# Nanobody variants against maleamate amidohydrolase

The target was maleamate amidohydrolase from Actinomycetota.

Target sequence: MHGPMSDTVILVIDMMNTYRHPDAETLIPHVEPIIDPLSRLVSEAHDRDDVELVYVNDNYGDFSAEFSDIVRSALDGERPDLVEPIVPQHGLRLMTKVRHSAFYATPLAYLLTQLKPDRLVLTGQVTEQCVLYTALDAYVRHFPVVIPRDGVAHIDPALGEAALQMMEQNMGAEIIAAADCLP

Starting nanobody, numbered sequentially rather than by an antibody scheme: EVQLVESGGGVVQPGRSLRLSCAASGFSIKSHFMHWVRQAPGKGLEWIGNINSLGYKYYNPSLKSLVTISRDDSTNTLYLQMNSLRAEDTAIYYCARGRLVFDSLEGLFESWGKGTLVTVSS

Predicted starting complex, target first:
Amino acid sequence: MHGPMSDTVILVIDMMNTYRHPDAETLIPHVEPIIDPLSRLVSEAHDRDDVELVYVNDNYGDFSAEFSDIVRSALDGERPDLVEPIVPQHGLRLMTKVRHSAFYATPLAYLLTQLKPDRLVLTGQVTEQCVLYTALDAYVRHFPVVIPRDGVAHIDPALGEAALQMMEQNMGAEIIAAADCLP
Amino acid sequence: EVQLVESGGGVVQPGRSLRLSCAASGFSIKSHFMHWVRQAPGKGLEWIGNINSLGYKYYNPSLKSLVTISRDDSTNTLYLQMNSLRAEDTAIYYCARGRLVFDSLEGLFESWGKGTLVTVSS
Repeated sequence: MHGPMSDTVILVIDMMNTYRHPDAETLIPHVEPIIDPLSRLVSEAHDRDDVELVYVNDNYGDFSAEFSDIVRSALDGERPDLVEPIVPQHGLRLMTKVRHSAFYATPLAYLLTQLKPDRLVLTGQVTEQCVLYTALDAYVRHFPVVIPRDGVAHIDPALGEAALQMMEQNMGAEIIAAADCLP
Repeated sequence: EVQLVESGGGVVQPGRSLRLSCAASGFSIKSHFMHWVRQAPGKGLEWIGNINSLGYKYYNPSLKSLVTISRDDSTNTLYLQMNSLRAEDTAIYYCARGRLVFDSLEGLFESWGKGTLVTVSS
């Protein structure tokens, strides 16, 4: 057991979303039920000294956008009620990404070598896309992965379930409830 | 028009408790992040905490044992409970409506109240 700064790192992936993209109509019903569990988890993490929160969000093709611009756009989007409860607090670690893994072309891997977490909790969307691909990148880098089933959202239910099975079976991920992520 | 009106300030003895109120009009507080911020004499703004639309709360770590934020959606009112007050808690206390902003408190908030003065003195 080693973690002088943080035992757990929680990633919040792609939750600053305008919901104006073509898949939004199919995605939204699956996001709605995760917002309360995720908001609770984030709030609990904020109160814990042994937990670090990191928001990683796609810039949606706008390379001039700062993270604050992405948050503002999401709050001005189609479903601010799915964004507001989980907006990042001041002083958190915030990263933009451009592809389907939170590790790709971001400082995430470097940050994790400094934090040395015992657990990497992956939350957000989309289960069978960015969450899955981030889990693979974490696995190959030897980070133990935890997935709260009620803290991730899929577009396609069958692919979402298959992604959870692959993360569990092939990557050794622990699939649990958001309420159990911070013992 | 968005308005935020703080009340409940005054002179209070060290060690006592005080509850501040923020009456909001022109919008529903349950649909926004609502914040408390303070400014001690000669100092910059200090964020105290906030409450999101689902009722989850976030506190400045240095103050979290001393304060509690709550709201009453039926009266559209935000509250700050402060306990075990000390001289360093003397400040103007503001409520604010805002979105999260990452660099400075001056840019954090869309709307501010005028503030209520709390003086902690023997």

All structures and binding effects described here were computed, and none was measured.

## CDR1 and CDR2 around target E84 and S39

The first design carried F33K in the nanobody's CDR1, where F33 had rested against target E84 and hydrogen-bonded to it through the backbone. The modelled interaction became much weaker than that of the starting nanobody, which remained the incumbent, or best design so far. No reliable binding pose emerged. Although lysine might seem a natural partner for a glutamate, this position probably needed nonpolar packing more than an opposite charge.

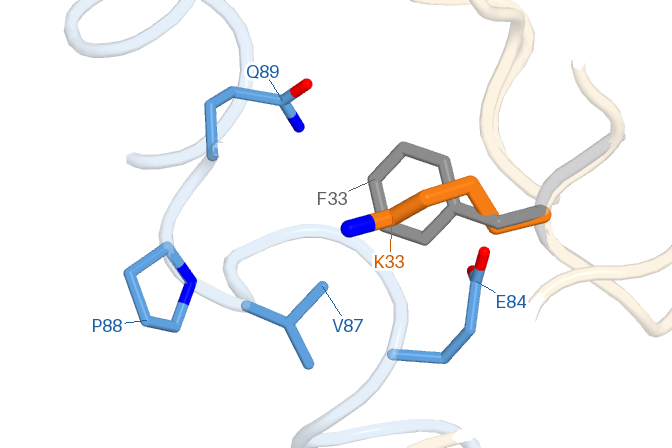
F33K laid onto the earlier design's pose, with the old side chain in gray, the new one in orange and target E84, V87, P88 and Q89 in blue. In every panel, a dashed line is a polar contact in that particular model; some don't hold up in repeat predictions, and the text doesn't count them.

F33P replaced the same phenylalanine beside target E84 with proline. This weakened the modelled interaction, and the nanobody could not be placed with confidence. Proline restricts the backbone and lacks an amide hydrogen, so it may have disturbed the way CDR1 met the target.

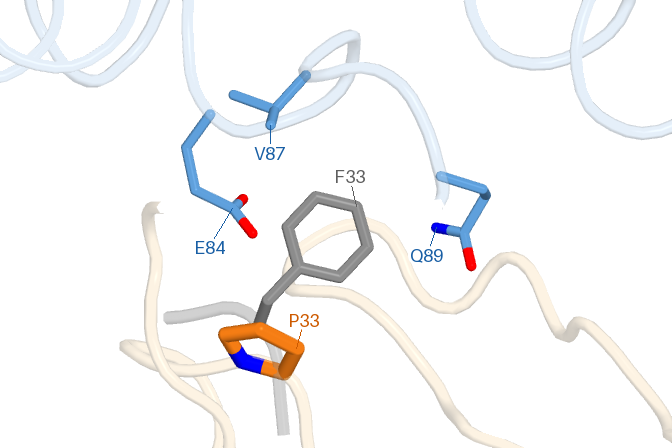
F33P with target E84, V87 and Q89.

In CDR2, Y56T changed a tyrosine that had hydrogen-bonded to target D36 and lain along the helix bearing D36, S39, R40 and S43. A much weaker modelled interaction resulted, with no dependable pose. Threonine kept a hydroxyl but was probably too short to cover successive turns of the helix as the ring had.

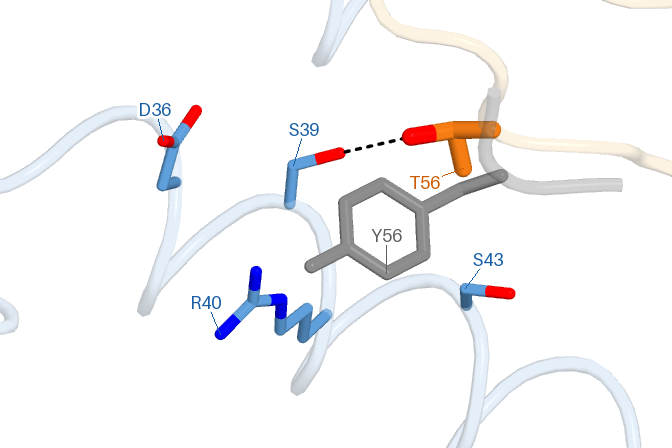
Y56T with target D36, S39, R40 and S43.

F33Y added a hydroxyl to the CDR1 ring that sat against target E84. The modelled interaction was essentially unchanged, and the mutation was not kept. Tyrosine preserved the old contacts and added a hydrogen bond to the E84 backbone. Elsewhere, binder D103 gained a salt bridge with target R72, while the side chain of binder S53 lost its hydrogen bond to E84. The gains and the loss may have offset each other.

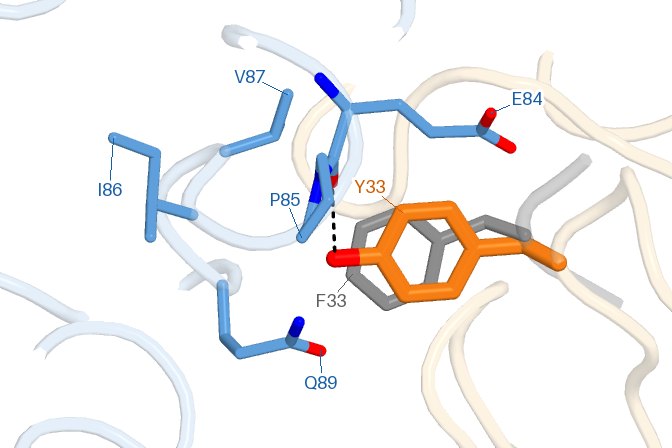
F33Y with target E84, P85, I86, V87 and Q89.

N52G removed a CDR2 side chain that had hydrogen-bonded to target S39 and to the backbone of P85, while also leaning on that proline. The modelled interaction weakened sharply, and the pose became uncertain. Asparagine had linked a target helix to a neighbouring loop, a bridge that glycine presumably could not supply.

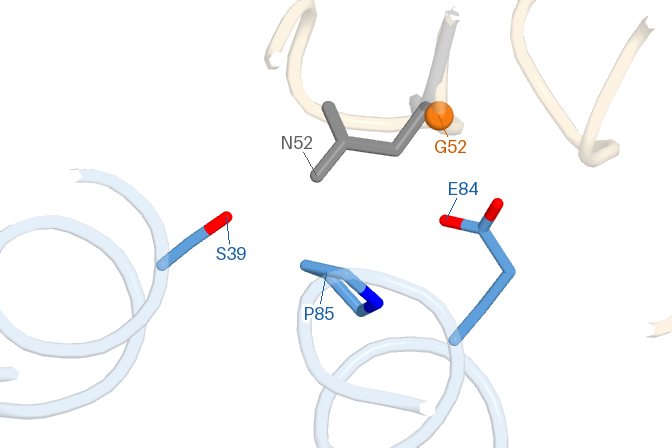
N52G laid onto the earlier design's pose, with target S39, E84 and P85.

F33L exchanged the aromatic ring against target E84 for a smaller, branched hydrocarbon. The modelled interaction grew stronger, and this design became the incumbent. Leucine still touched E84, although the backbone hydrogen bond was no longer present. A compact nonpolar side chain may have fitted the space better, but the contacts alone did not explain the gain.

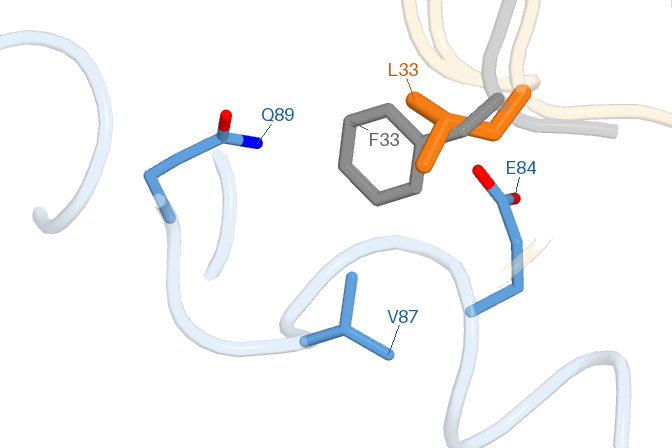
F33L with target E84, V87 and Q89.

## CDR2 along the target helix and the E84–Q89 stretch

With L33 in place, Y58F removed the hydroxyl from a CDR2 tyrosine that had contacted target S43, H46 and Q89. The modelled interaction became much stronger, and F58 joined L33 in the incumbent. Phenylalanine retained those neighbours and also reached target V42. The hydroxyl had made no hydrogen bond to the target, so its removal probably avoided the cost of burying a polar group and let the ring settle against the valine.

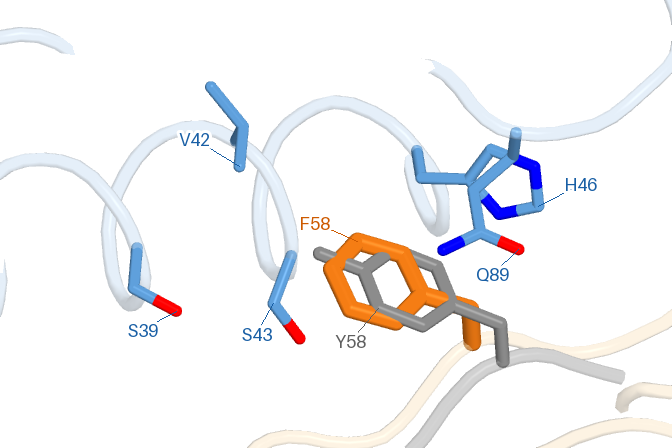
Y58F with target S39, V42, S43, H46 and Q89.

S53P altered a CDR2 serine that had hydrogen-bonded to target E84 through its backbone and its side chain. Compared with the incumbent, the modelled interaction was weaker. Proline merely rested against E84, having neither an amide hydrogen nor a hydroxyl to offer, which likely accounted for the decline. Binder L33 gained a backbone hydrogen bond to E84, but framework residue K64 lost a salt bridge with target D49.

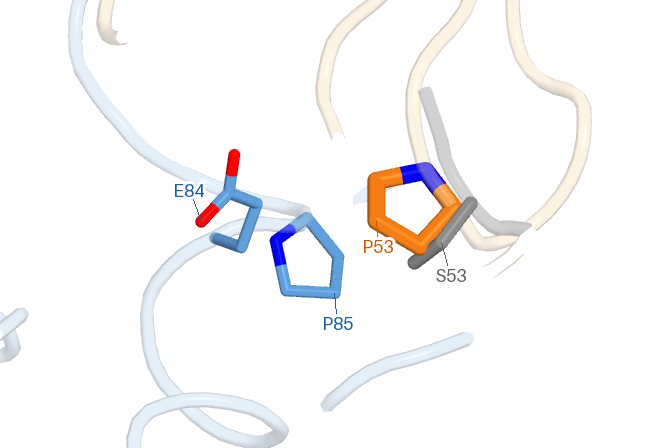
S53P with target E84 and P85.

## CDR3 and the surface around target V71

F102G removed a CDR3 ring that had been in contact with target F67, S68, P88 and L94. The modelled interaction strengthened, so G102 was carried forward with L33 and F58. Glycine only grazed target R72, while the adjacent binder residue V101 gained packing against that arginine. Losing the bulky ring may have let the loop adopt a more comfortable arrangement, though the contacts did not fully account for the result.

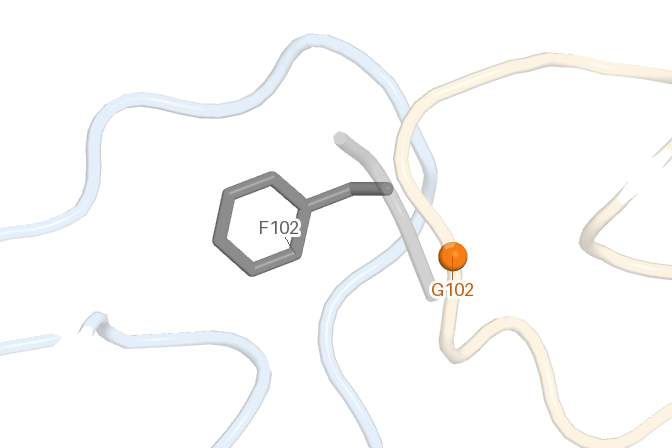
F102G, with the old binder laid onto the new pose and no target residue near enough to draw.

V101Y enlarged the neighbouring CDR3 valine, which in the incumbent lay against target V71 and R72. This design gave a weaker modelled interaction and was set aside. Tyrosine kept V71 and reached target P88 and L94, but it left R72, and binder L100 lost contact with target Q89. The larger ring may have pushed the loop out of its preferred position.

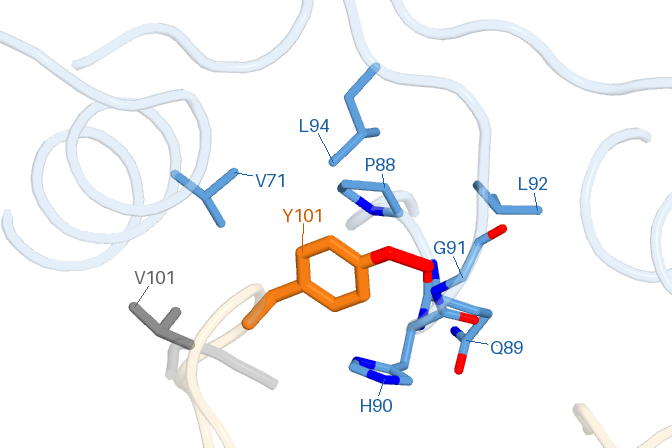
V101Y with target V71, P88, Q89, H90, G91, L92 and L94.

## CDR2 against target D36–H46

N52Y put an aromatic ring in place of the binder asparagine that bridged target S39 and P85. The modelled interaction was far weaker than the incumbent's, and no trustworthy pose was obtained. Taken with N52G, this suggested that the site depended on the length and hydrogen-bonding geometry of asparagine, with glycine offering too little and tyrosine probably too much bulk.

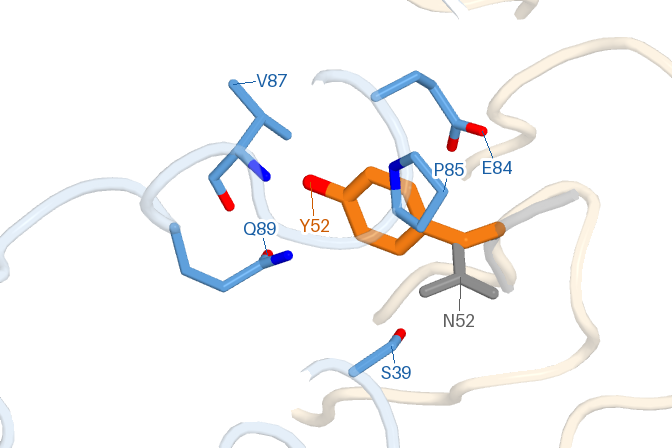
N52Y laid onto the earlier design's pose, with target S39, E84, P85, V87 and Q89.

F58N substituted a small polar amide for the binder ring seated among target V42, S43, H46 and Q89. It greatly weakened the modelled interaction and left the nanobody's placement unresolved. Asparagine probably could not cover the surface that the broad, nonpolar ring had occupied.

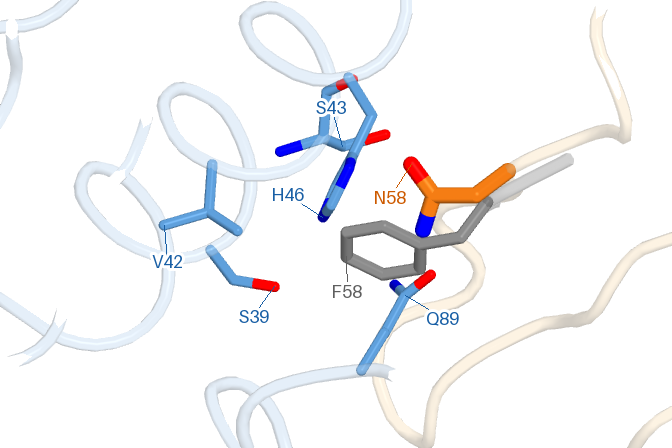
F58N with target S39, V42, S43, H46 and Q89.

F58Y returned the hydroxyl to that same ring beside target V42, S43, H46 and Q89, now in a nanobody carrying G102. The modelled interaction became much weaker, and F58 stayed. Tyrosine no longer touched V42, binder N52 lost its hydrogen bond to target S39 and its packing against P85, and binder L54 parted from target I35. CDR3 gained contacts that did not compensate: L100 met target V71, V101 met target Q89, and the G102 backbone hydrogen-bonded to target H90. Accommodating the hydroxyl seemed to shift CDR2, in keeping with the earlier Y58F result.

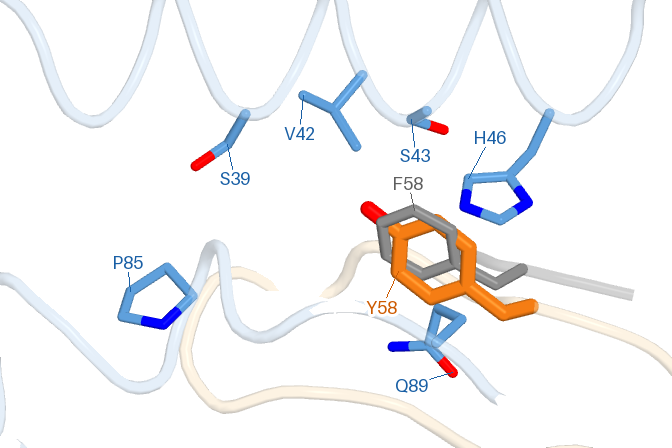
F58Y with target S39, V42, S43, H46, P85 and Q89.

Y56T was tested again, this time in the incumbent with L33, F58 and G102, where the tyrosine hydrogen-bonded to target D36 and lay across D36, S39 and R40. Once more the modelled interaction weakened greatly. Threonine formed a hydrogen bond to S39 but lost the bond to D36 and the packing along the helix. A local polar contact was apparently a poor substitute for the reach of tyrosine.

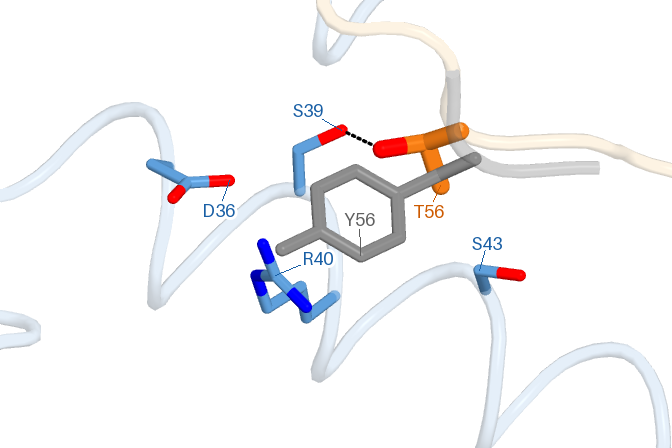
Y56T alongside target D36, S39, R40 and S43.

## The binder residues flanking target E84

H32N changed a CDR1 histidine that had only brushed target E84. The modelled interaction stayed about as strong as before, and the incumbent was retained. Asparagine made no persistent contact with the target, suggesting that this peripheral position contributed little with either side chain.

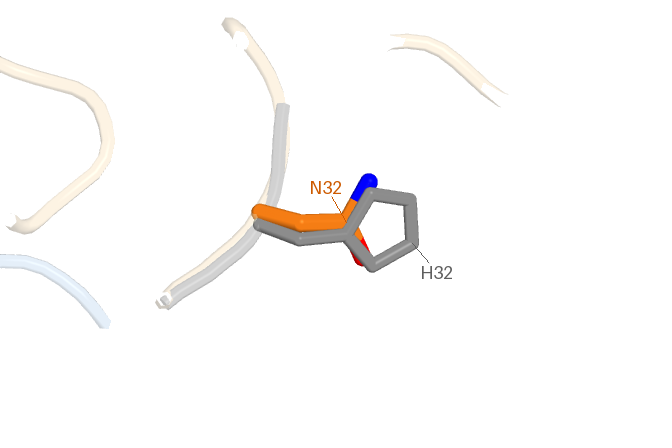
H32N, with no target residue near enough to draw.

S53G removed the side chain of the CDR2 serine whose hydroxyl and backbone hydrogen-bonded to target E84. The outcome was a weaker modelled interaction. Glycine preserved only the backbone bond. As with S53P, this pointed to a useful role for the serine hydroxyl, although added loop flexibility may also have mattered here.

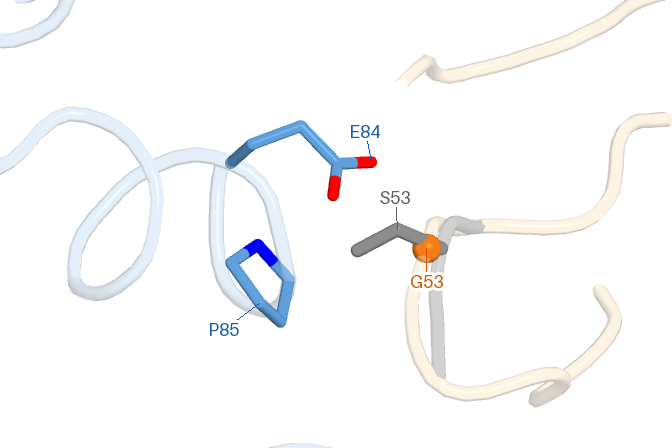
S53G with target E84 and P85.

L33G took away the CDR1 leucine side chain that rested on target E84. The modelled interaction weakened, so leucine was kept. Glycine made a backbone hydrogen bond to E84 but lost the packing. Across the variants at position 33, a moderately sized nonpolar side chain appeared to matter more than that bond.

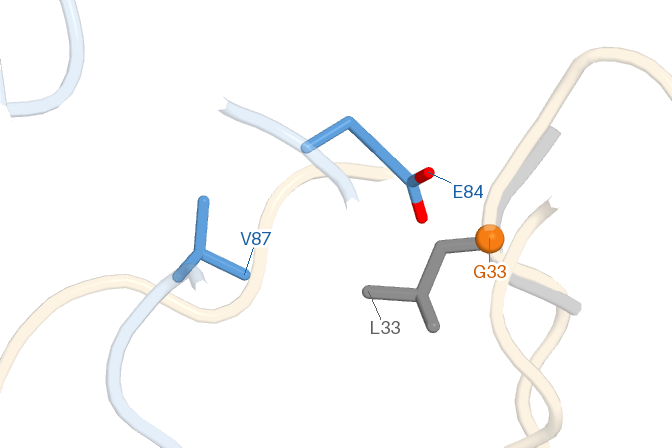
L33G with target E84 and V87.

## The whole interface

The best design overall carried F33L, Y58F and F102G. Its modelled interaction was much stronger than that of the starting nanobody, and its interface was predicted with confidence.

Final sequence: EVQLVESGGGVVQPGRSLRLSCAASGFSIKSHLMHWVRQAPGKGLEWIGNINSLGYKFYNPSLKSLVTISRDDSTNTLYLQMNSLRAEDTAIYYCARGRLVGDSLEGLFESWGKGTLVTVSS

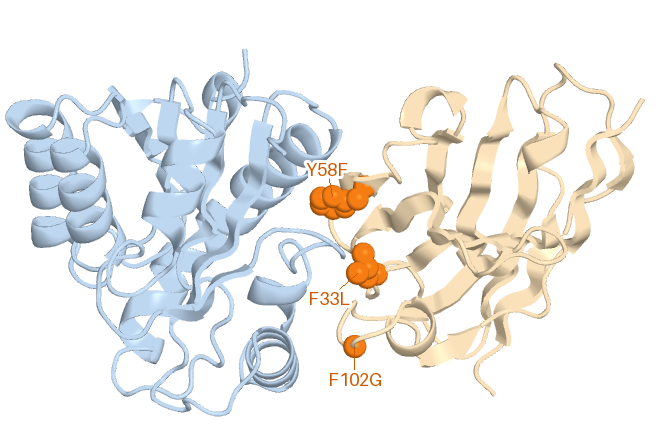
The final complex, with the target in pale blue, the binder in pale orange and the side chains that differ from the start as orange spheres.

The predictions favored a binder anchored by CDR2 on the target helix around D36–H46 and the adjoining E84–Q89 stretch. That meant phenylalanine at binder position 58 against target V42 and H46, and tyrosine at 56 spanning the helix to hydrogen-bond with D36. It also meant short polar side chains, with asparagine at 52 bridging target S39 and P85, and serine at 53 bonding to E84. Binder N50, L54, K57, K64, R99, L100 and L108 also contacted the target, with salt bridges from K64 to target D49 and from R99 to target D76, but their preferences were not tested.

Outside CDR2, the predictions favored modest size: leucine at 33, valine at 101 against target V71 and R72, and glycine at 102. They disfavored lysine, proline or glycine at 33 and the aromatic rings examined at 101 and 102. Within CDR2, the changes to avoid were proline or glycine at 53 and, above all, glycine or tyrosine at 52, threonine at 56, and a hydroxyl-bearing ring or small amide at 58.